# A minibinder against a putative sterol carrier protein

A phenylalanine sits beside a methionine in a short helix of the target, a putative sterol carrier protein from Flammeovirgaceae. From there the chain runs through a loop into another helix that carries a methionine and a leucine. The binder was a helical miniprotein of 92 residues. All structures and outcomes here were computed, and none was tested by experiment.

Target sequence: MENVTVEEIMKSYQVRFLKDKAEGKTLCIQFDISGEGGKAFTLQIQNGTLETIEGLEGNADCVMSATAENYIQLETGVLNPVTAMFTGKVKASNMLKVTEFTSLFRGFVSVKNEGLI

Starting binder: MTYFKILDKLLKENGVSRDELIKIFNEVKEEYDDYSKIILTFINEVSKRTNLPESNETFMILAVFGRYLAEGGKLTDEEMSKKFEEFKKARQ

In silico complex, binder last:
Amino acid sequence: MENVTVEEIMKSYQVRFLKDKAEGKTLCIQFDISGEGGKAFTLQIQNGTLETIEGLEGNADCVMSATAENYIQLETGVLNPVTAMFTGKVKASNMLKVTEFTSLFRGFVSVKNEGLI
Amino acid sequence: MTYFKILDKLLKENGVSRDELIKIFNEVKEEYDDYSKIILTFINEVSKRTNLPESNETFMILAVFGRYLAEGGKLTDEEMSKKFEEFKKARQ
Repeated sequence: MENVTVEEIMKSYQVRFLKDKAEGKTLCIQFDISGEGGKAFTLQIQNGTLETIEGLEGNADCVMSATAENYIQLETGVLNPVTAMFTGKVKASNMLKVTEFTSLFRGFVSVKNEGLI
Repeated sequence: MTYFKILDKLLKENGVSRDELIKIFNEVKEEYDDYSKIILTFINEVSKRTNLPESNETFMILAVFGRYLAEGGKLTDEEMSKKFEEFKKARQ
């Protein structure tokens, strides 16, 4: 999967969002993606809705940080998620919130292969 | 303190048993065949079904236990303690 950008992944979360699984949940995850092509953004989940906000906004349940390269590799399946966390290539202020967050979304590769993004 | 003593202390303080964790792991293993998916789903399900604290320390303890179970439950406490220390260093 070539030429994937942080911007493309950020925009994909709306398509990947599992609304039914997010009912009754409130979760705010800030993404501090550094380096060339990096971007700071916030995903706010509130009672089955998802809002994407540019920048590190609000009081996050978790701040996830990685370089753009590592984040893209993670989302495109090149970098194994367990390996990423064990090696420190992806860091989170609350790793359990990351696990909860991932359960509310389809994978980037899956929706891209289906032509939805 | 050795890894299994750390694990058992966490579980005892919160009224959770190893058998409970093993049951959850086996349920997850039946649904998934990818190593990372099994471990991450195991941690998420434990968090949902138990009152273990929502902390990075709890995540690390559960991730290492998930690896132990995924590898057949044959690693020694010494080996597990080494893996736990490696994980803690990588998080810094």

Each variant was built from, and compared with, the best design up to that point, called the parent. All substitutions were in the binder. The first parent was the starting design, which could not be placed on the target with confidence.

## The binder's helices 3 to 5 and the loop after helix 3

The variant with threonine in place of Leu40, isoleucine in place of Arg67 and aspartate in place of Ala90 looked like a worse binder than the parent in the prediction. These positions lay in helices 3, 4 and 5, respectively. Neither design had a reliable pose, so no contact explained the loss.

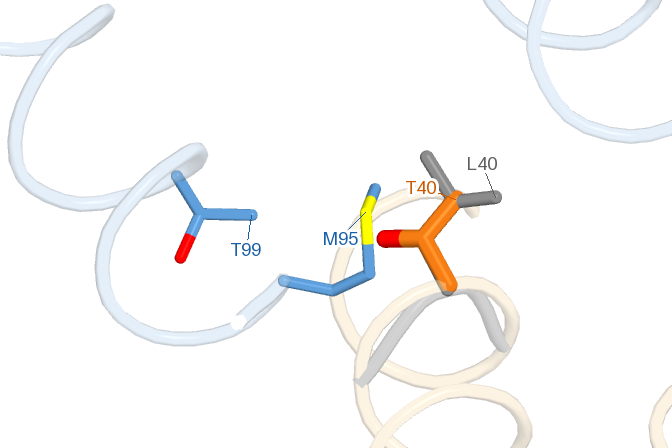
Threonine (orange) in place of Leu40 (gray) near target Met95 and Thr99 (blue), with the parent laid onto the variant's pose. Dashes in these pictures mark polar contacts in a single prediction; some don't hold up in repeat predictions, and the text doesn't count them.

In terms of predicted binding, valine in place of Ser47, in helix 3, with glutamate in place of Ala90 was a step backward. The binder's placement stayed uncertain. An acidic residue at 90 had again accompanied a loss, though never as the only change.

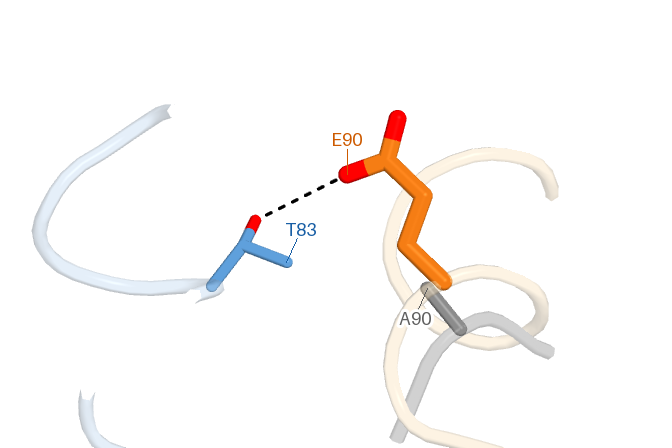
Glutamate in place of Ala90 near target Thr83, with the parent laid onto the variant's pose.

Lysine went in place of Glu54, in the loop between helices 3 and 4, and predicted affinity worsened. The charge reversal was unfavorable by itself, but without a dependable pose it could not be tied to a target residue.

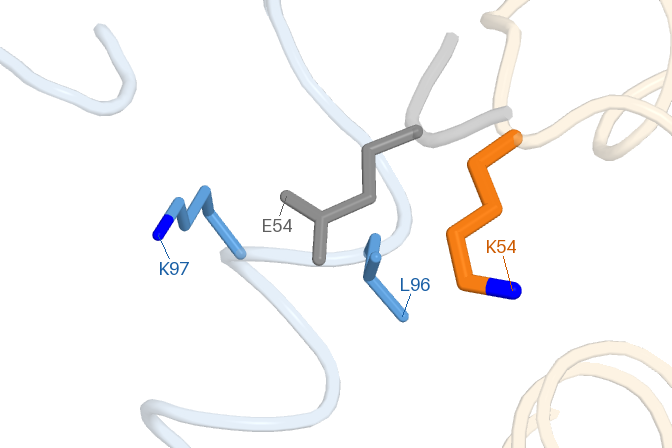
Lysine in place of Glu54, with target Leu96 and Lys97.

The computed affinity of the variant with glutamate in place of Leu40 and serine in place of Arg91, in helix 5, came out behind the parent's. One substitution added a negative charge and the other removed a positive one. No settled interface showed which mattered.

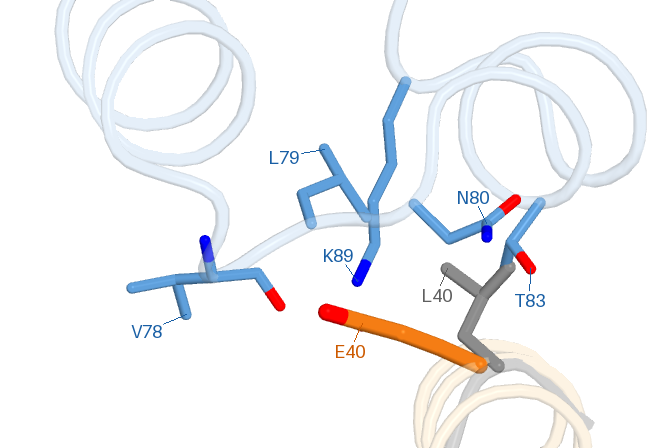
Glutamate in place of Leu40 near target Val78, Leu79, Asn80, Thr83 and Lys89, with the parent laid onto the variant's pose.

Bearing alanine in place of Val64, in helix 4, and methionine in place of Arg91, the binder was predicted to bind with about the same strength. Contacts could now be read, however: Met91 lay against target Met95, and Ala64 grazed target Phe86. An uncharged side chain at 91 plausibly suited a methionine neighbor better than arginine had, but the pair brought no clear gain and was not kept.

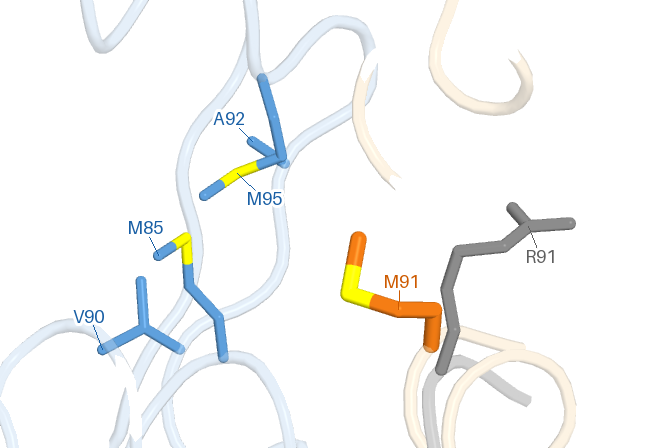
Methionine in place of Arg91, with target Met85, Val90, Ala92 and Met95.

## The binder's helices 3 and 4 and their surroundings

With alanine in place of Asn56, in helix 4, modelled affinity went down. The substitution removed an amide able to donate and accept hydrogen bonds, although neither design was placed firmly enough to identify a partner.

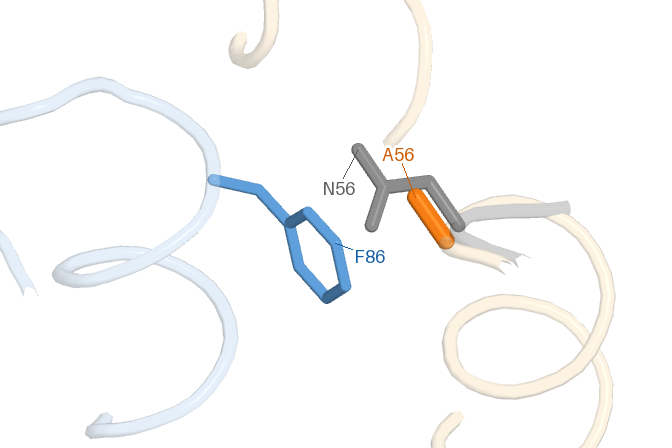
Alanine in place of Asn56 near target Phe86, with the parent laid onto the variant's pose.

The variant with glycine in place of Ser36, in helix 3, looked like neither a better nor a worse binder in the prediction. Losing the hydroxyl left the pose unresolved, and the serine stayed.

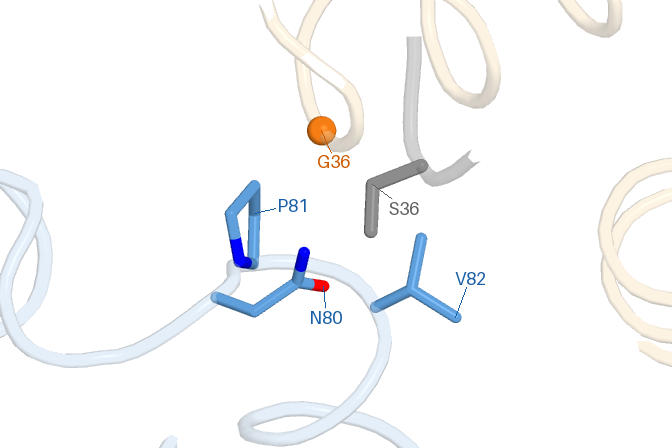
Glycine in place of Ser36, with target Asn80, Pro81 and Val82.

For predicted binding, glutamine in place of Leu40, aspartate in place of Glu54 and isoleucine in place of Val64 together amounted to a setback. They made position 40 polar, shortened the loop's acidic side chain and enlarged position 64. There were no trustworthy contacts to separate these effects.

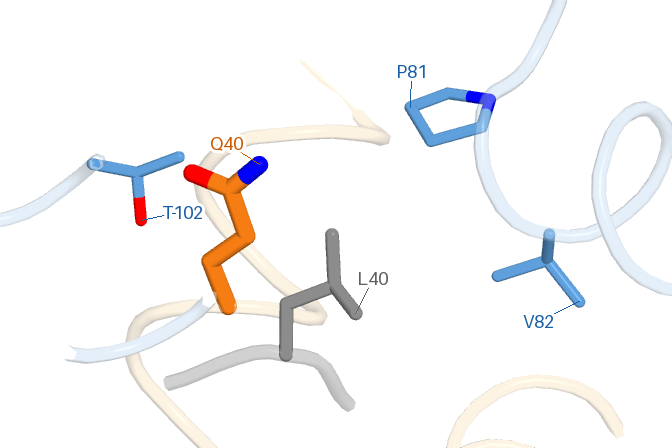
Glutamine in place of Leu40, with target Pro81, Val82 and Thr102.

Valine went in place of Asn56 and tyrosine in place of Phe59, both in helix 4, and computed affinity worsened. The pose remained uncertain. Both replacements of Asn56 had removed its amide, a possible common cause, though here the new hydroxyl at 59 could also have contributed.

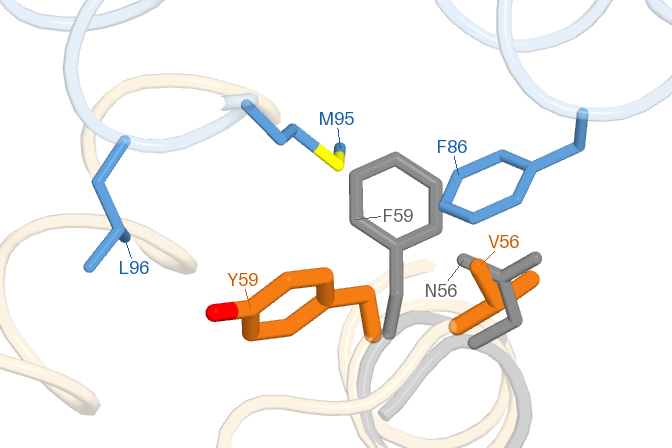
Tyrosine in place of Phe59 and valine in place of Asn56 near target Phe86, Met95 and Leu96, with the parent laid onto the variant's pose.

The predicted affinity of the variant with serine in place of Pro53, in the loop, and proline in place of Ala90 fell short of the parent's. Losing a proline can loosen a loop, and gaining one can disrupt a helix. With no reliable placement, both explanations remained conjecture.

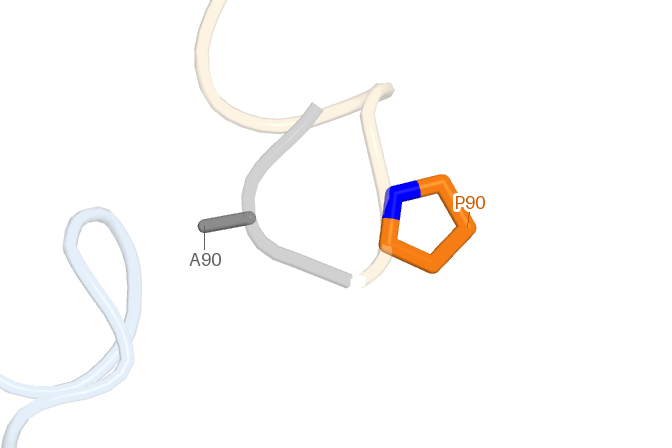
Proline in place of Ala90, with the parent laid onto the variant's pose and no target residue close enough to draw.

Bearing histidine in place of Ser36, tyrosine in place of Leu40 and leucine in place of Phe59, the binder was expected to bind less strongly. Helix 3 gained rings while helix 4 lost one. The binder again found no clear position, so the result said little about any single substitution.

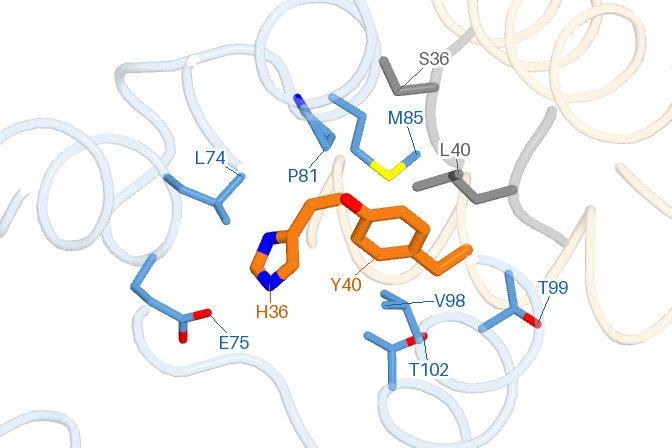
Tyrosine in place of Leu40 and histidine in place of Ser36, with target residues including Pro81, Met85 and Thr99.

With tyrosine in place of Arg67, predicted affinity declined. Trading a flexible, charged side chain for a ring in helix 4 did not settle the pose, and contacts offered no explanation. The starting design remained the parent.

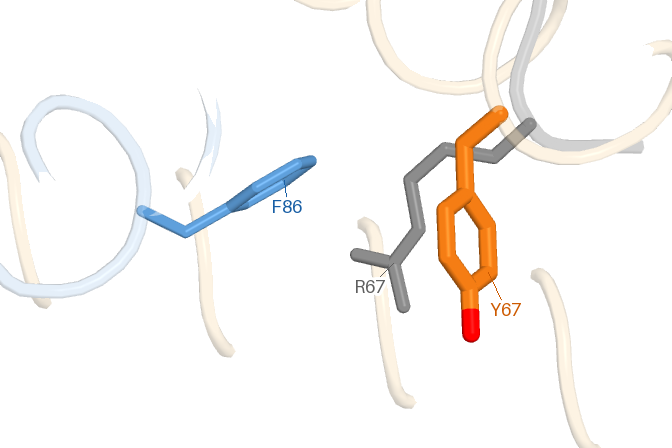
Tyrosine in place of Arg67, with target Phe86.

## The binder's helix 5

The variant with tryptophan in place of Arg91 looked like a far better binder in the prediction, and it became the parent. Where the arginine had had no defined partners, Trp91 packed against target Lys91, Ala92 and Met95 and hydrogen-bonded to the backbone of target Met85.

This was the only substitution, so the gain belonged to it. An indole offers a broad, rigid nonpolar face together with an NH donor, which probably let it both cover this patch and fix the binder's orientation. Serine and methionine, each tried alongside another substitution, lacked that combination.

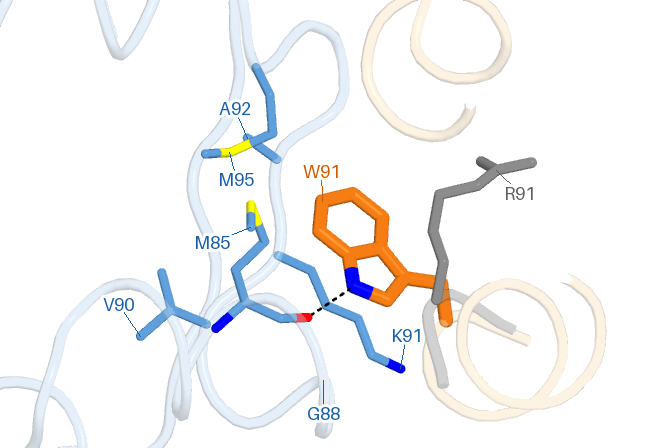
Tryptophan in place of Arg91, with target Met85, Gly88, Val90, Lys91, Ala92 and Met95.

In terms of predicted binding, lysine in place of Glu54 with tyrosine in place of Phe87, in helix 5, was a large step backward. In the parent, Glu54 had rested on target Leu96 and formed a salt bridge with target Lys97, while Phe87 had packed against target Met85 and Phe86. The variant lost its defined pose.

Lys54 may have been repelled by target Lys97, which would fit its earlier loss when tried alone. The hydroxyl of Tyr87 may also have been costly to bury in a nonpolar contact. The two effects could not be separated.

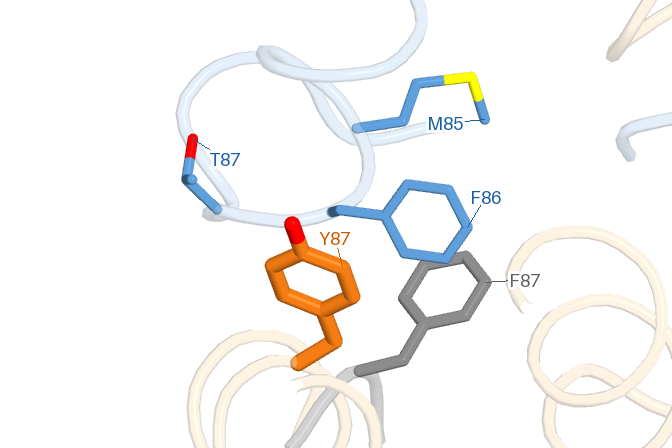
Tyrosine in place of Phe87, with target Met85, Phe86 and Thr87.

## The binder's helices 3 and 4 at target Val82

Phenylalanine went in place of Leu40 and aspartate in place of Asn44, both in helix 3, and predicted affinity improved. Leu40 had reached only target Val82, whereas Phe40 spread across target Pro81, Val82, Met85 and Thr99. Position 44 just brushed target Thr99 before and after.

The wider nonpolar contact was the likelier cause, although neither substitution was tried alone. The gain came despite the loss of the salt bridge between binder Glu54 and target Lys97, so that bridge appeared dispensable. Both substitutions were carried forward.

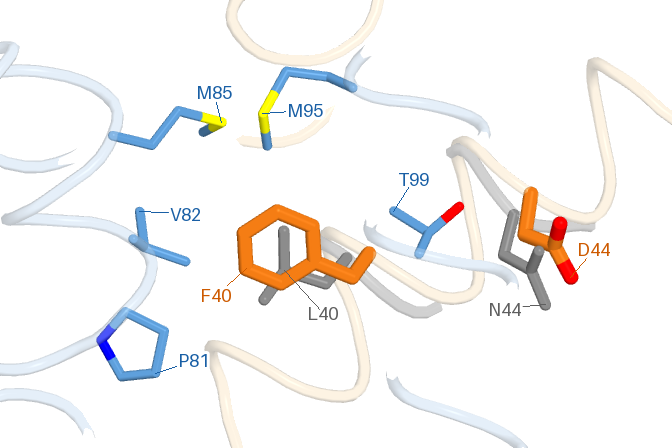
Phenylalanine in place of Leu40 and aspartate in place of Asn44, with target Pro81, Val82, Met85, Met95 and Thr99.

The computed affinity of the variant with glutamine in place of Phe40 came out far behind the parent's. The ring's contacts with target Pro81, Val82, Met85 and Thr99 gave way to an uncertain pose. This single substitution showed that the parent depended on position 40, presumably because a flexible polar amide could not replace the ring on a largely nonpolar surface.

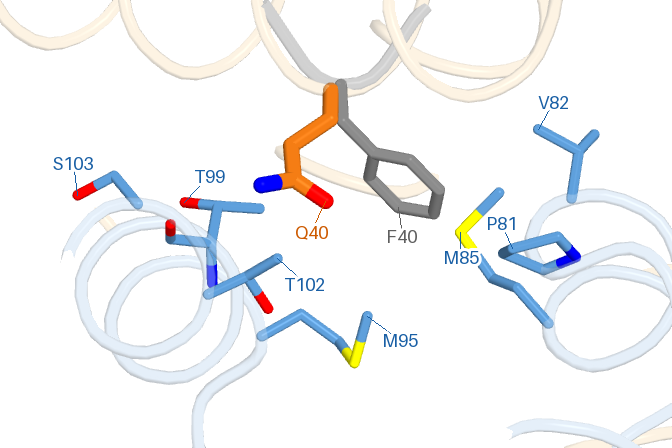
Glutamine in place of Phe40 near target Pro81, Val82, Met85 and Thr99, with the variant laid onto the parent's pose.

Bearing lysine in place of Glu20, phenylalanine in place of Ala63 and methionine in place of Arg67, the binder was predicted to bind more strongly, and this variant became the parent. Position 20, in helix 2, made no lasting target contact with either residue. In helix 4, Phe63 kept the alanine's contacts with target Met85 and Phe86 and extended to target Val82. Met67 lay against target Phe86 as the arginine had, but without a charge.

Elsewhere, binder Asn56 and Met60 came to pack on target Met95, and binder Lys83 on target Phe86. Asn56 gave up a hydrogen bond to the backbone of target Ala92. Fuller nonpolar packing was a reasonable explanation for the gain, but no substitution could be credited individually.

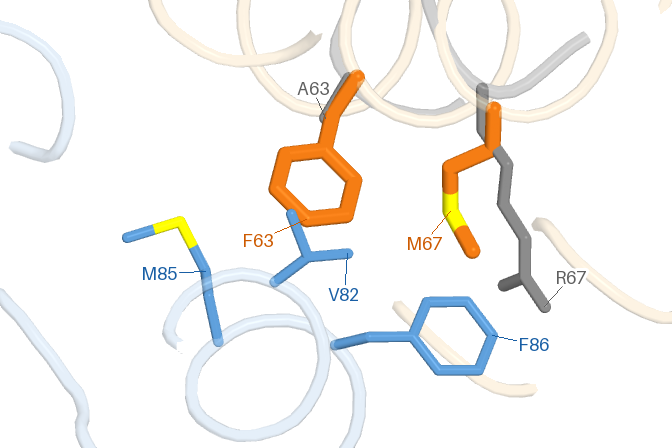
Phenylalanine in place of Ala63 and methionine in place of Arg67, with target Val82, Met85 and Phe86.

With valine in place of both Ile39 and Phe40, in helix 3, modelled affinity went down, and the parent was retained. Val39 still met target Val82, as the isoleucine had. Val40 lost the ring's hold on target Pro81, Val82 and Met85 and only skimmed target Thr99.

Binder Phe59 and Phe87 also lost contact with target Met85, and binder Met60 with target Met95. Asn56 regained its hydrogen bond to the backbone of target Ala92, which did not compensate. The pattern suggested that position 40 needed size as well as nonpolar character, though Val39 may have shared in the loss.

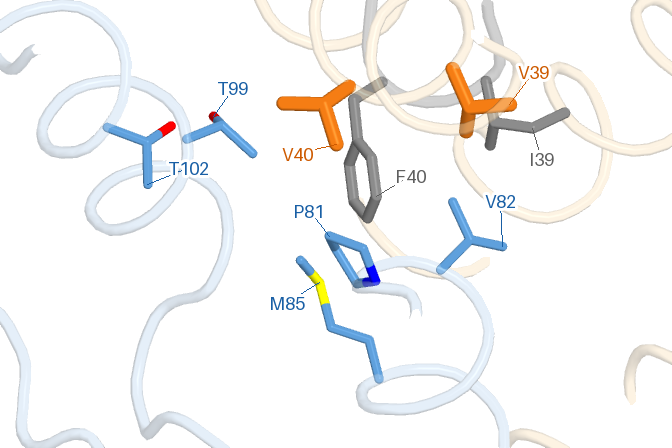
Valine in place of Phe40 and of Ile39, with target Pro81, Val82, Met85, Thr99 and Thr102.

## The interface as a whole

The best design carried Lys20, Phe40, Asp44, Phe63, Met67 and Trp91. It had a confidently modelled interface and was predicted to bind far better than the starting design.

Final binder: MTYFKILDKLLKENGVSRDKLIKIFNEVKEEYDDYSKIIFTFIDEVSKRTNLPESNETFMILFVFGMYLAEGGKLTDEEMSKKFEEFKKAWQ

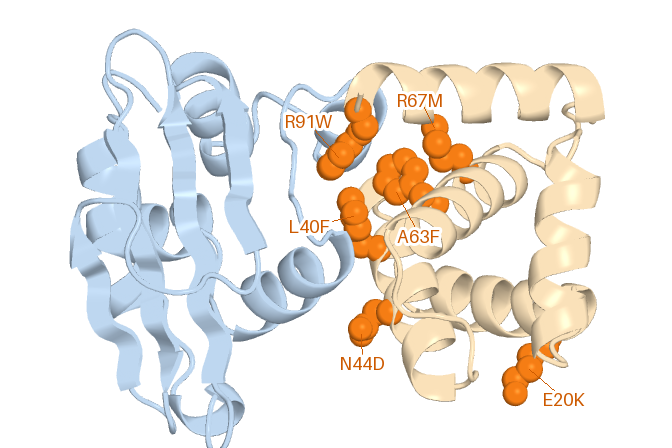
The final complex, with the target pale blue, the binder pale orange and the side chains that differ from the start as orange spheres.

The predictions favored large nonpolar side chains gathered around target Met85, which met binder Phe40, Phe59, Phe63, Phe87 and Trp91. The clearest preferences were tryptophan at 91, for its packing and backbone hydrogen bond, and phenylalanine at 40, over target Pro81 and Val82. Phe63 and Met67 were favored as part of a group and covered target Phe86 along with binder Lys83 and Phe87. Binder Tyr35 and Ile39 flanked target Val82, while Phe59 and Met60 covered target Met95, and Ser47, Glu54 and Phe59 met target Leu96.

Polar contacts supplemented this packing. Binder Asn56 hydrogen-bonded to the backbone of target Ser93 and Met95, and every variant lacking its amide fared worse. Binder Ser36 bonded to target Asn80, although glycine there had been neutral in the starting design. Binder Ala90 rested on target Thr87 and made a backbone hydrogen bond to target Lys91.

The predictions argued most directly against glutamine at 40, lysine at 54, alanine at 56 and, in the starting design, tyrosine at 67. Combined substitutions gave weaker grounds for avoiding small residues at 40, tyrosine at 87, and acidic residues or proline at 90. Overall, they favored aromatic rings on the target's nonpolar patch, with hydrogen bonds to the adjoining backbone.